Tuning a nanobody against an archaeal DUF3227 protein

The target was a DUF3227 domain-containing protein from an unclassified Candidatus Bathyarchaeota, possibly a single domain of it: MLKRDFEKILLEAVDEGLSSLGESSKEAIYFHLDKNFNVKKHEIPDKIETFTGAVENIFGLGANFLEIAIMIQLHAKVSQRAKWHVSRDLTFTEYVTVAKQSLLHENKPKKANGMMAQCGEIMAKT

The starting binder was a nanobody (VHH) of 120 residues: QVQLVETGGGLVQAGGSLRLSCAASGNFSEFDSNGWFRQAPGKQRELVAAIRDSSMQLYADSVKGRFTISRDNTKGSVYLQMNSLKPEDTAVYYCAANEKRKRKRFELYWGRGTQVTVSS

Folding the sequences together gives this model.
Amino acid sequence: MLKRDFEKILLEAVDEGLSSLGESSKEAIYFHLDKNFNVKKHEIPDKIETFTGAVENIFGLGANFLEIAIMIQLHAKVSQRAKWHVSRDLTFTEYVTVAKQSLLHENKPKKANGMMAQCGEIMAKT
Amino acid sequence: QVQLVETGGGLVQAGGSLRLSCAASGNFSEFDSNGWFRQAPGKQRELVAAIRDSSMQLYADSVKGRFTISRDNTKGSVYLQMNSLKPEDTAVYYCAANEKRKRKRFELYWGRGTQVTVSS
């Protein structure tokens, strides 16, 4: 129930982040995930590390900016529903984990430095 | 601290061109990759173009063939050449950079943004 709510939010954020490349490029990415990496679109929340590796394989180090585009969308959606603390020392997949924990009302085992502040600053400048 | 400053925005008629520049203060050679994002009124900030070093480039489909990102590693400047501009390109454009040695950290530097307005 709450897990399905997070999965929907995460998929929306992925879809919106990838849409910055255009709809045809987004659909091509989903096709390659399915065919070459065995990740169907609806499986992305359960296979987030495989998704991240696939995007990095497709785009090389330019994938960092796609991951940022996704996190901008995810941060906005989570911030509408929960308060959270995130440090700068998180990978993309760790950021997703913290976002999930924030929405599920689970206690966070550790503080993380920096990433939340950067995402918050991006949103504040809009 | 590192500061990113965009210049080159302004008002231009459809079909025109603009060149955005992004300069960094401090040790810019530590950046792995650079990007341009834009935010139109009422929309979320979106990726436009990215570059790693001076040779690997990524473009949004909406700008491919019209926009060119480039980077001068000697000066540490990043450019976005925008040709054949359309009213849909109207937005605040933001320069961004990632640190070269900190791929696992999400330490991203942003500029203040520069307004681009394309009149029909």

The site on the target was mostly helical. It included Ser20 and Leu21, a stretch from Gly53 to Ala76 rich in hydrophobic side chains, and a loop from Arg88 to Thr91 leading into a helix bearing Phe92, Glu94 and Tyr95. Residues are numbered sequentially along each chain, without an antibody numbering scheme. All structures and outcomes here were computed, not measured. Each round altered the best design so far, called the parent sequence, and was compared with it.

Round 1 made the change Gly35→Leu in the binder's CDR1. The starting design had no reliable docked position, so no target contact could be assigned to the glycine. The predicted effect was negative, and the parent sequence stayed. The variant did not dock convincingly either. Glycine takes up little room and permits unusual backbone angles, so leucine may have crowded its neighbours or strained the chain.

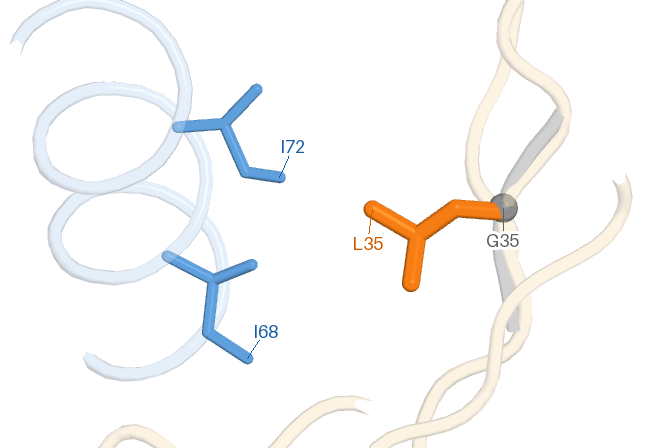
Gly35→Leu near target Ile68 and Ile72, with the old binder laid onto the new pose, the old side chain in gray, the new one in orange and target residues in blue. These views use one predicted model apiece and draw its polar contacts as dashes; the text goes by what most predictions agree on, which may be fewer bonds.

Round 2 tried Asp32→Pro, also in CDR1, where the aspartate had no known partner. The variant ranked about the same and was set aside. Proline removes a charge and stiffens the backbone, but the placement of the binder remained uncertain.

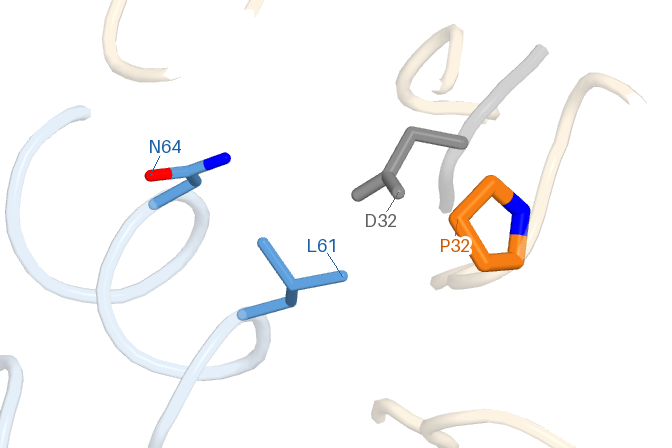
Asp32→Pro with target Leu61 and Asn64.

Round 3 moved to CDR3 with Tyr109→Thr, replacing an aromatic residue whose contacts were likewise unknown. The change was predicted to be tolerated, without benefit, and was not kept. No trustworthy interface emerged to show what either side chain did.

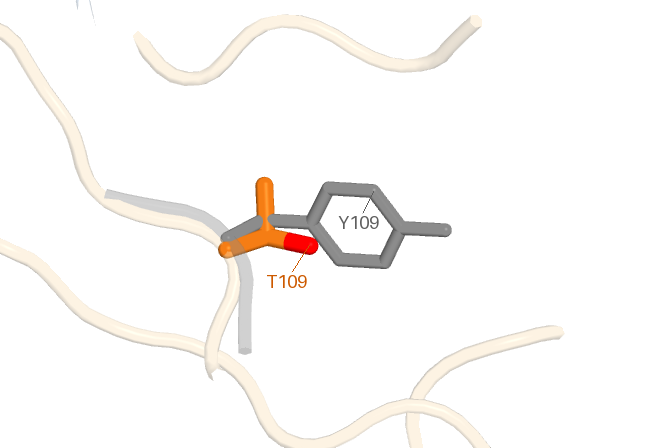
Tyr109→Thr, with the old binder laid onto the new pose and no target residue near enough to draw.

Round 4 tested Arg103→Val in a strongly basic run of CDR3, again with no established contact for the old residue. The predicted effect was neutral, leaving the parent sequence in place. Trading this positive charge for a small hydrophobic group did not settle the binder on the target.

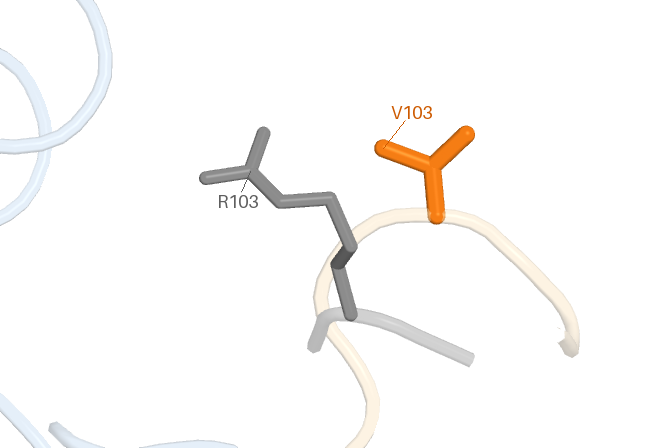
Arg103→Val, with the old binder laid onto the new pose and no target residue within drawing range.

Round 5 returned to the binder's Gly35, still without an assigned partner, with Gly35→Met. By the model, this variant was less likely to bind, and it was dropped. Its docking stayed doubtful. Methionine is unbranched and flexible, which suggested that the earlier difficulty went beyond the particular shape of leucine.

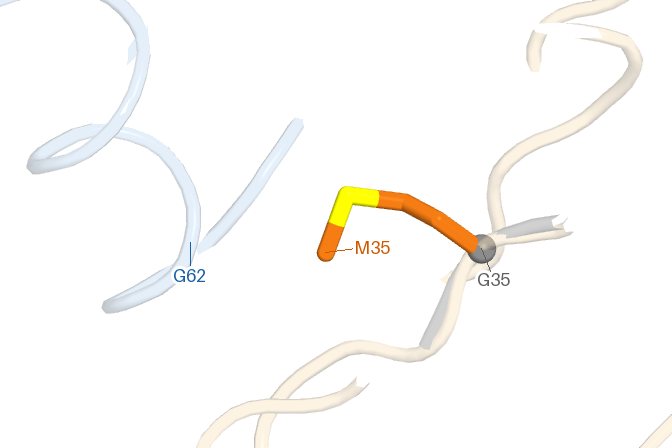
Gly35→Met near target Gly62, with the old binder laid onto the new pose.

Round 6 combined Arg103→Gly/Phe106→Tyr/Leu108→Val in CDR3, at positions whose contacts could not yet be read. The ranking was essentially unchanged, so none was retained. With the complex still ill defined, individual effects could have been absent or could have cancelled.

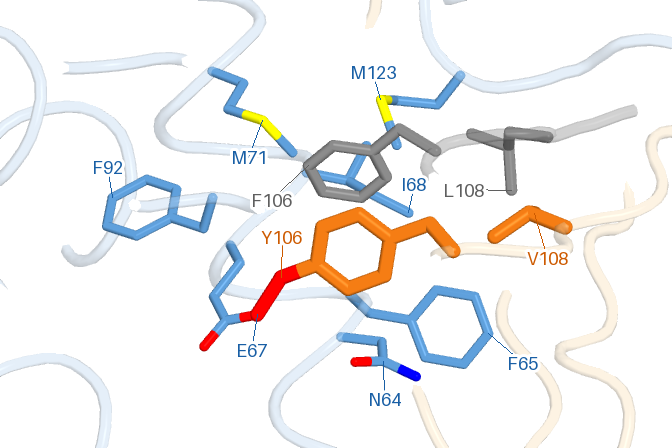
Phe106→Tyr/Leu108→Val with target residues including Phe65, Ile68, Met71 and Phe92.

Round 7 put a charge on the same unplaced CDR1 glycine, with Gly35→Asp. It ranked worse and was discarded, again without dependable contacts. Branched, flexible and acidic replacements had now all lost ground, so the likeliest shared cause was the loss of glycine's small size or backbone freedom.

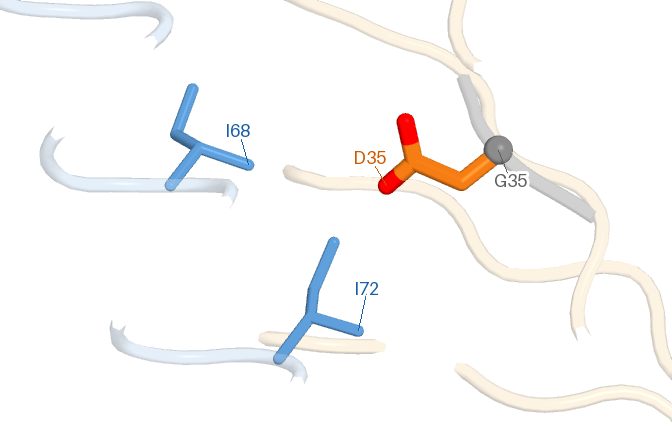
Gly35→Asp near target Ile68 and Ile72, with the old binder laid onto the new pose.

Round 8 reversed a charge in CDR2 with Arg52→Glu. The arginine had no identifiable partner on the target. The change was predicted to stabilize the complex greatly, and the variant became the parent sequence. The binder now docked with confidence, with its Glu52 lying against target Leu61 and hydrogen bonding to that residue's backbone. A carboxylate can accept a hydrogen bond from an exposed backbone amide, which arginine's side chain cannot do. That match, perhaps helped by the shorter side chain, plausibly anchored CDR2.

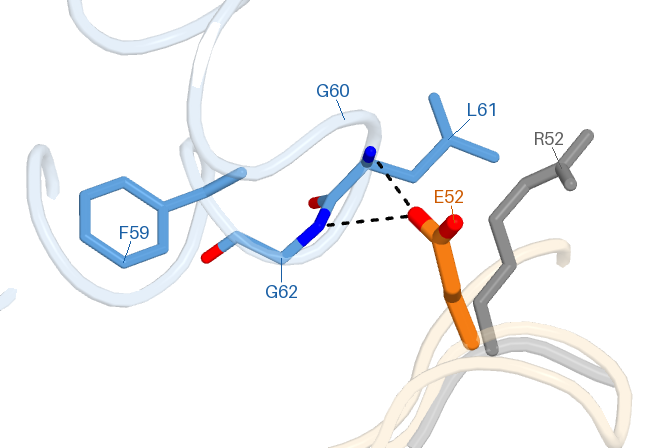
Arg52→Glu with target Phe59, Gly60, Leu61 and Gly62.

Round 9 made the change Leu108→Ile in CDR3, where the leucine rested on target Ile68. It was predicted to be tolerated but no better, and was not adopted. Isoleucine touched the same residue, as might be expected of a similarly sized hydrophobic group. Elsewhere, binder Ala60 left target Ser20, and binder Arg105 lost a hydrogen bond to the backbone of target Asp89, at no evident net cost.

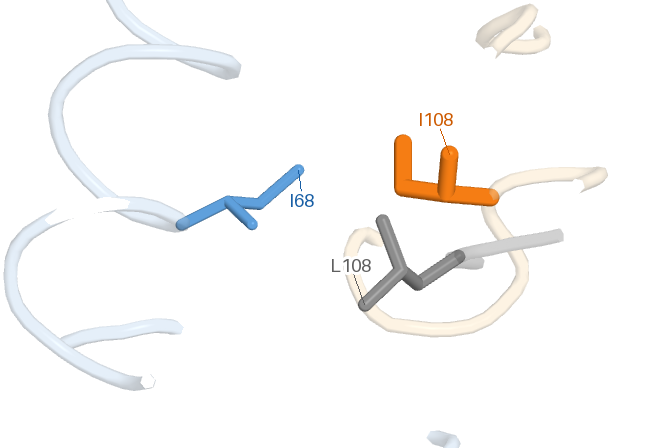
Leu108→Ile with target Ile68.

Round 10 paired Phe106→Leu/Leu108→Phe. The binder's Phe106 had lain against target Ile68, Met71 and Thr91, and its Leu108 against Ile68. The pair was predicted to be advantageous, and both changes entered the parent sequence. Leu106 kept the old contacts, reached target Phe92 and Tyr95, and formed a backbone-to-backbone hydrogen bond with target Leu90. Phe108 spread across target Asn64, Phe65 and Ile68. The smaller leucine may have settled deeper between the helices and drawn the two backbones together, although this round alone could not apportion the credit.

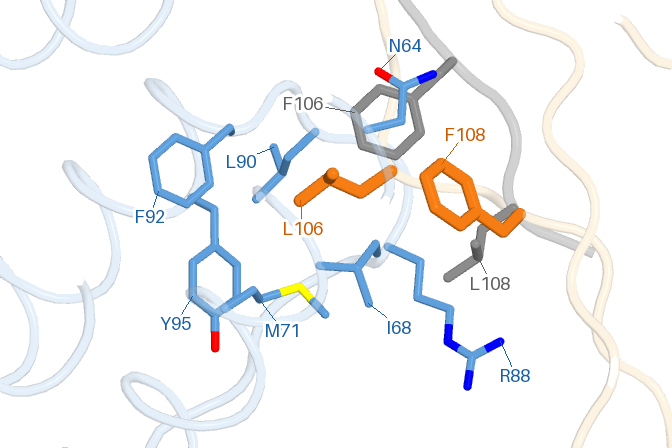
Phe106→Leu/Leu108→Phe with target Asn64, Ile68, Met71, Arg88, Leu90, Phe92 and Tyr95, the old binder laid onto the new pose.

Round 11 tried Phe108→Ile, removing the ring that covered target Asn64, Phe65 and Ile68. The variant ranked better and was carried forward. Ile108 held on to Phe65 and Ile68 but no longer touched Asn64. That target residue gained a hydrogen bond from the backbone of binder Arg105, while binder Leu106 also reached target Glu67. Removing the ring probably let CDR3 sit closer. This design differed from the round 9 variant only in having leucine at 106, which pointed to Leu106 as a real contributor to the predicted gain.

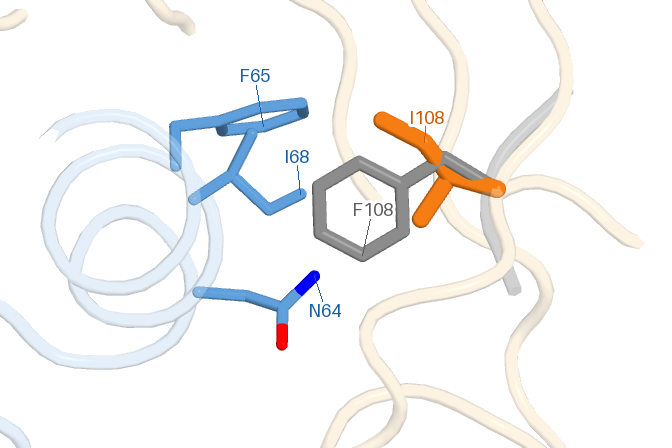
Phe108→Ile with target Asn64, Phe65 and Ile68.

Round 12 introduced Glu107→Arg in CDR3. The glutamate had packed against target Arg88 and shared a backbone hydrogen bond with it, while lying near the like charge of target Asp89. The change was predicted to destabilize the complex and was rejected. Arg107 formed a salt bridge with Asp89 but brought its positive charge close to Arg88, and the backbone bond and packing disappeared. Binder Arg105 lost both its own salt bridge to Asp89 and its bond to Asn64, and binder Leu106 exchanged target Thr91 for Asn64. The new ion pair seemed to have displaced an existing one and disturbed the loop around it.

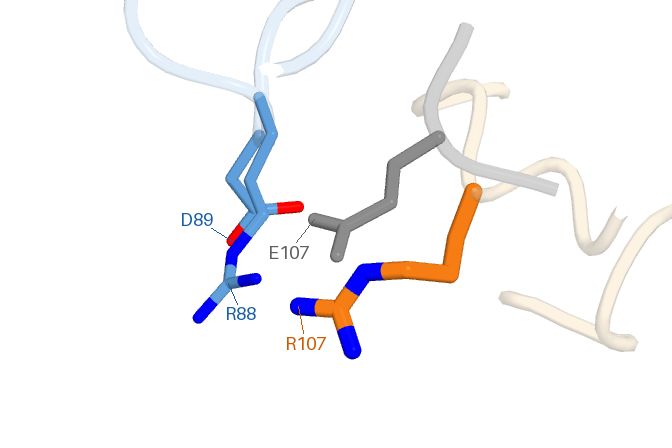
Glu107→Arg with target Arg88 and Asp89.

Round 13 tested Asn98→Thr near the base of CDR3, where the asparagine lay against target Asn64. The predicted effect was strongly negative, so Asn98 stayed. Threonine touched target Phe65 instead, and the links from binder Arg105 to Asn64 and from binder Leu106 to target Glu67 were lost. Threonine is shorter, branches near the backbone and lacks an amide, so it may have been a poor partner for Asn64 and a poor support for the loop.

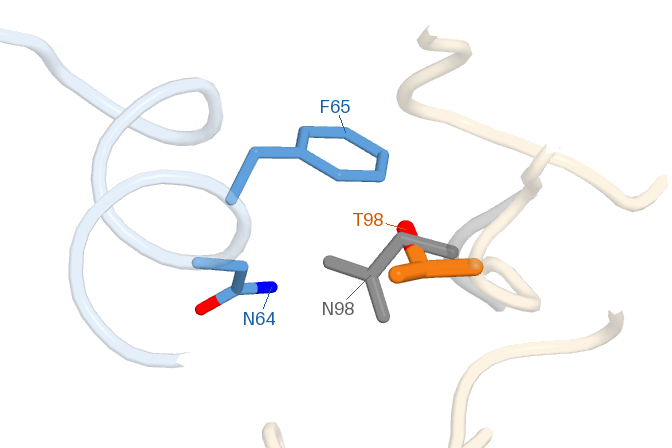
Asn98→Thr with target Asn64 and Phe65.

Round 14 brought together Asp53→Asn/Leu58→Ile/Lys104→Arg. In CDR2, Asp53 had no consistent target contact, while Leu58 touched target Leu21, Phe59 and Leu66. In CDR3, Lys104 packed against target Glu56 and formed a salt bridge with it. By the model, the variant was more likely to bind, and it became the parent sequence. Asn53 still had no regular partner, Ile58 lay on target Phe59 and Gly62, and Arg104 preserved the interactions with Glu56. Arginine can pair well with a carboxylate, and removing Asp53 may have suited a site with several acidic residues. The contacts did not clearly explain the gain, however, and no change was tested alone.

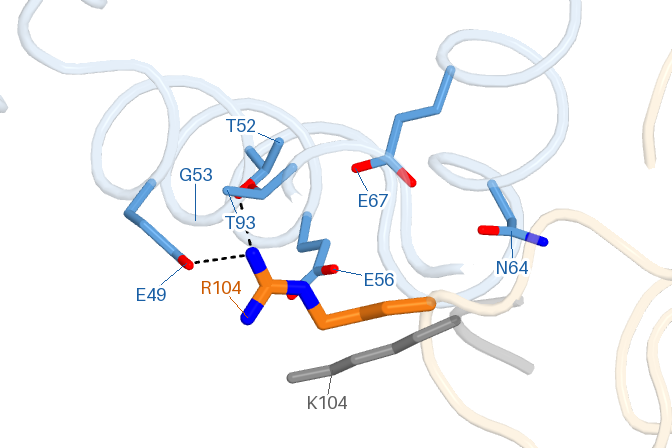
Lys104→Arg with target residues including Glu49, Glu56, Asn64 and Glu67.

Round 15 repeated Asn98→Thr in this new background, where the asparagine both touched target Asn64 and hydrogen bonded to it. The variant ranked far worse and was not kept. Thr98 contacted target Asn64 and Phe65 without making the hydrogen bond, and binder Leu47 lost touch with target Leu66. A large penalty in both backgrounds suggested that asparagine's shape and amide mattered more than simply making contact here.

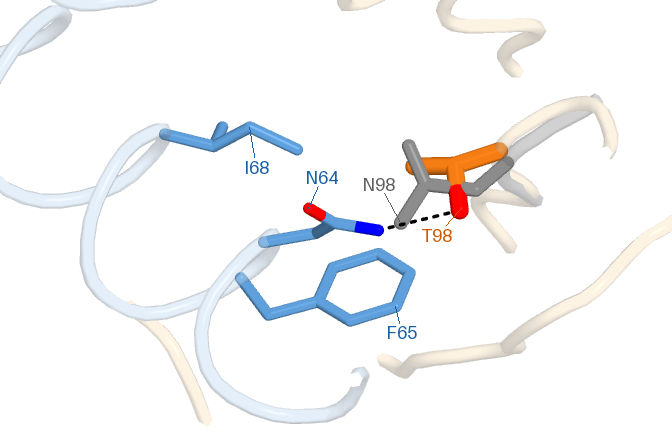
Asn98→Thr with target Asn64, Phe65 and Ile68, the old binder laid onto the new pose.

Round 16 enlarged side chains in all three CDRs with Ser33→Gln/Ala50→Leu/Ala97→Tyr. Ser33 had hydrogen bonded to the backbone of target Leu61 and packed against Leu61 and Phe65. Ala50 rested on Phe65, and Ala97 only grazed it. The combination was predicted to be severely damaging, and the parent sequence stood. Gln33 kept the hydrogen bond and Phe65 but no longer packed on Leu61, Leu50 added target Gly62, and Tyr97 found no lasting contact. Binder Trp110 reached target Ile122, but binder Asp32 lost Leu61 and binder Leu47 lost Phe65 and Leu66. The added bulk probably crowded the space around Phe65, though no single change could be blamed.

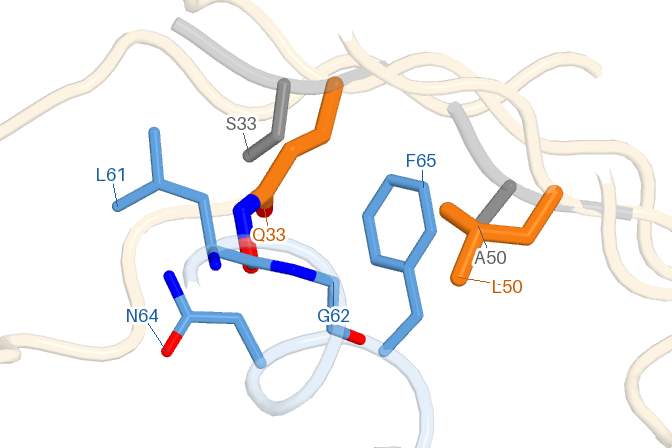
Ser33→Gln/Ala50→Leu with target Leu61, Gly62, Asn64 and Phe65.

The best design overall came from round 14. It had a confidently predicted interface and ranked far better than the start, from which it differed by Arg52→Glu/Asp53→Asn/Leu58→Ile/Lys104→Arg/Phe106→Leu/Leu108→Ile.

Its sequence was: QVQLVETGGGLVQAGGSLRLSCAASGNFSEFDSNGWFRQAPGKQRELVAAIENSSMQIYADSVKGRFTISRDNTKGSVYLQMNSLKPEDTAVYYCAANEKRKRRRLEIYWGRGTQVTVSS

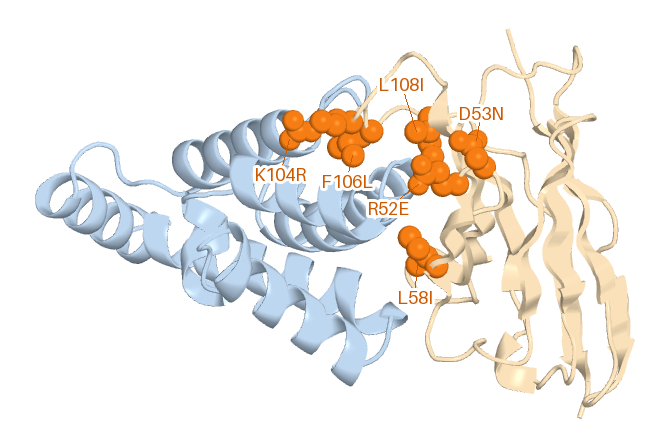
The whole final complex, with the target in pale blue, the binder in pale orange and the side chains that differ from the start as orange spheres.

For this target, the predictions favor a binder that covers the hydrophobic helical surface and meets the exposed backbone beside it. At target Leu61, they favor a hydrogen bond acceptor at binder position 52, with glutamate far ahead of arginine, accompanied by Ser33. Around target Phe65, the preferred arrangement had small Ser33 and Ala50 alongside framework Phe37 and Leu47, with Ile58 on nearby target Phe59. Medium-sized aliphatic side chains suited CDR3: Leu106 among target Ile68, Met71, Phe92 and Tyr95, and Ile108 on Phe65 and Ile68.

At the polar edges, the predictions favor Asn98 facing target Asn64, a basic residue at 104 for target Glu56, Arg105 for target Asp89 and Glu94, and Glu107 along target Arg88. They argue against replacing the binder's Gly35, putting threonine at 98, reversing the charge at 107, or enlarging positions 33, 50 and 97 together.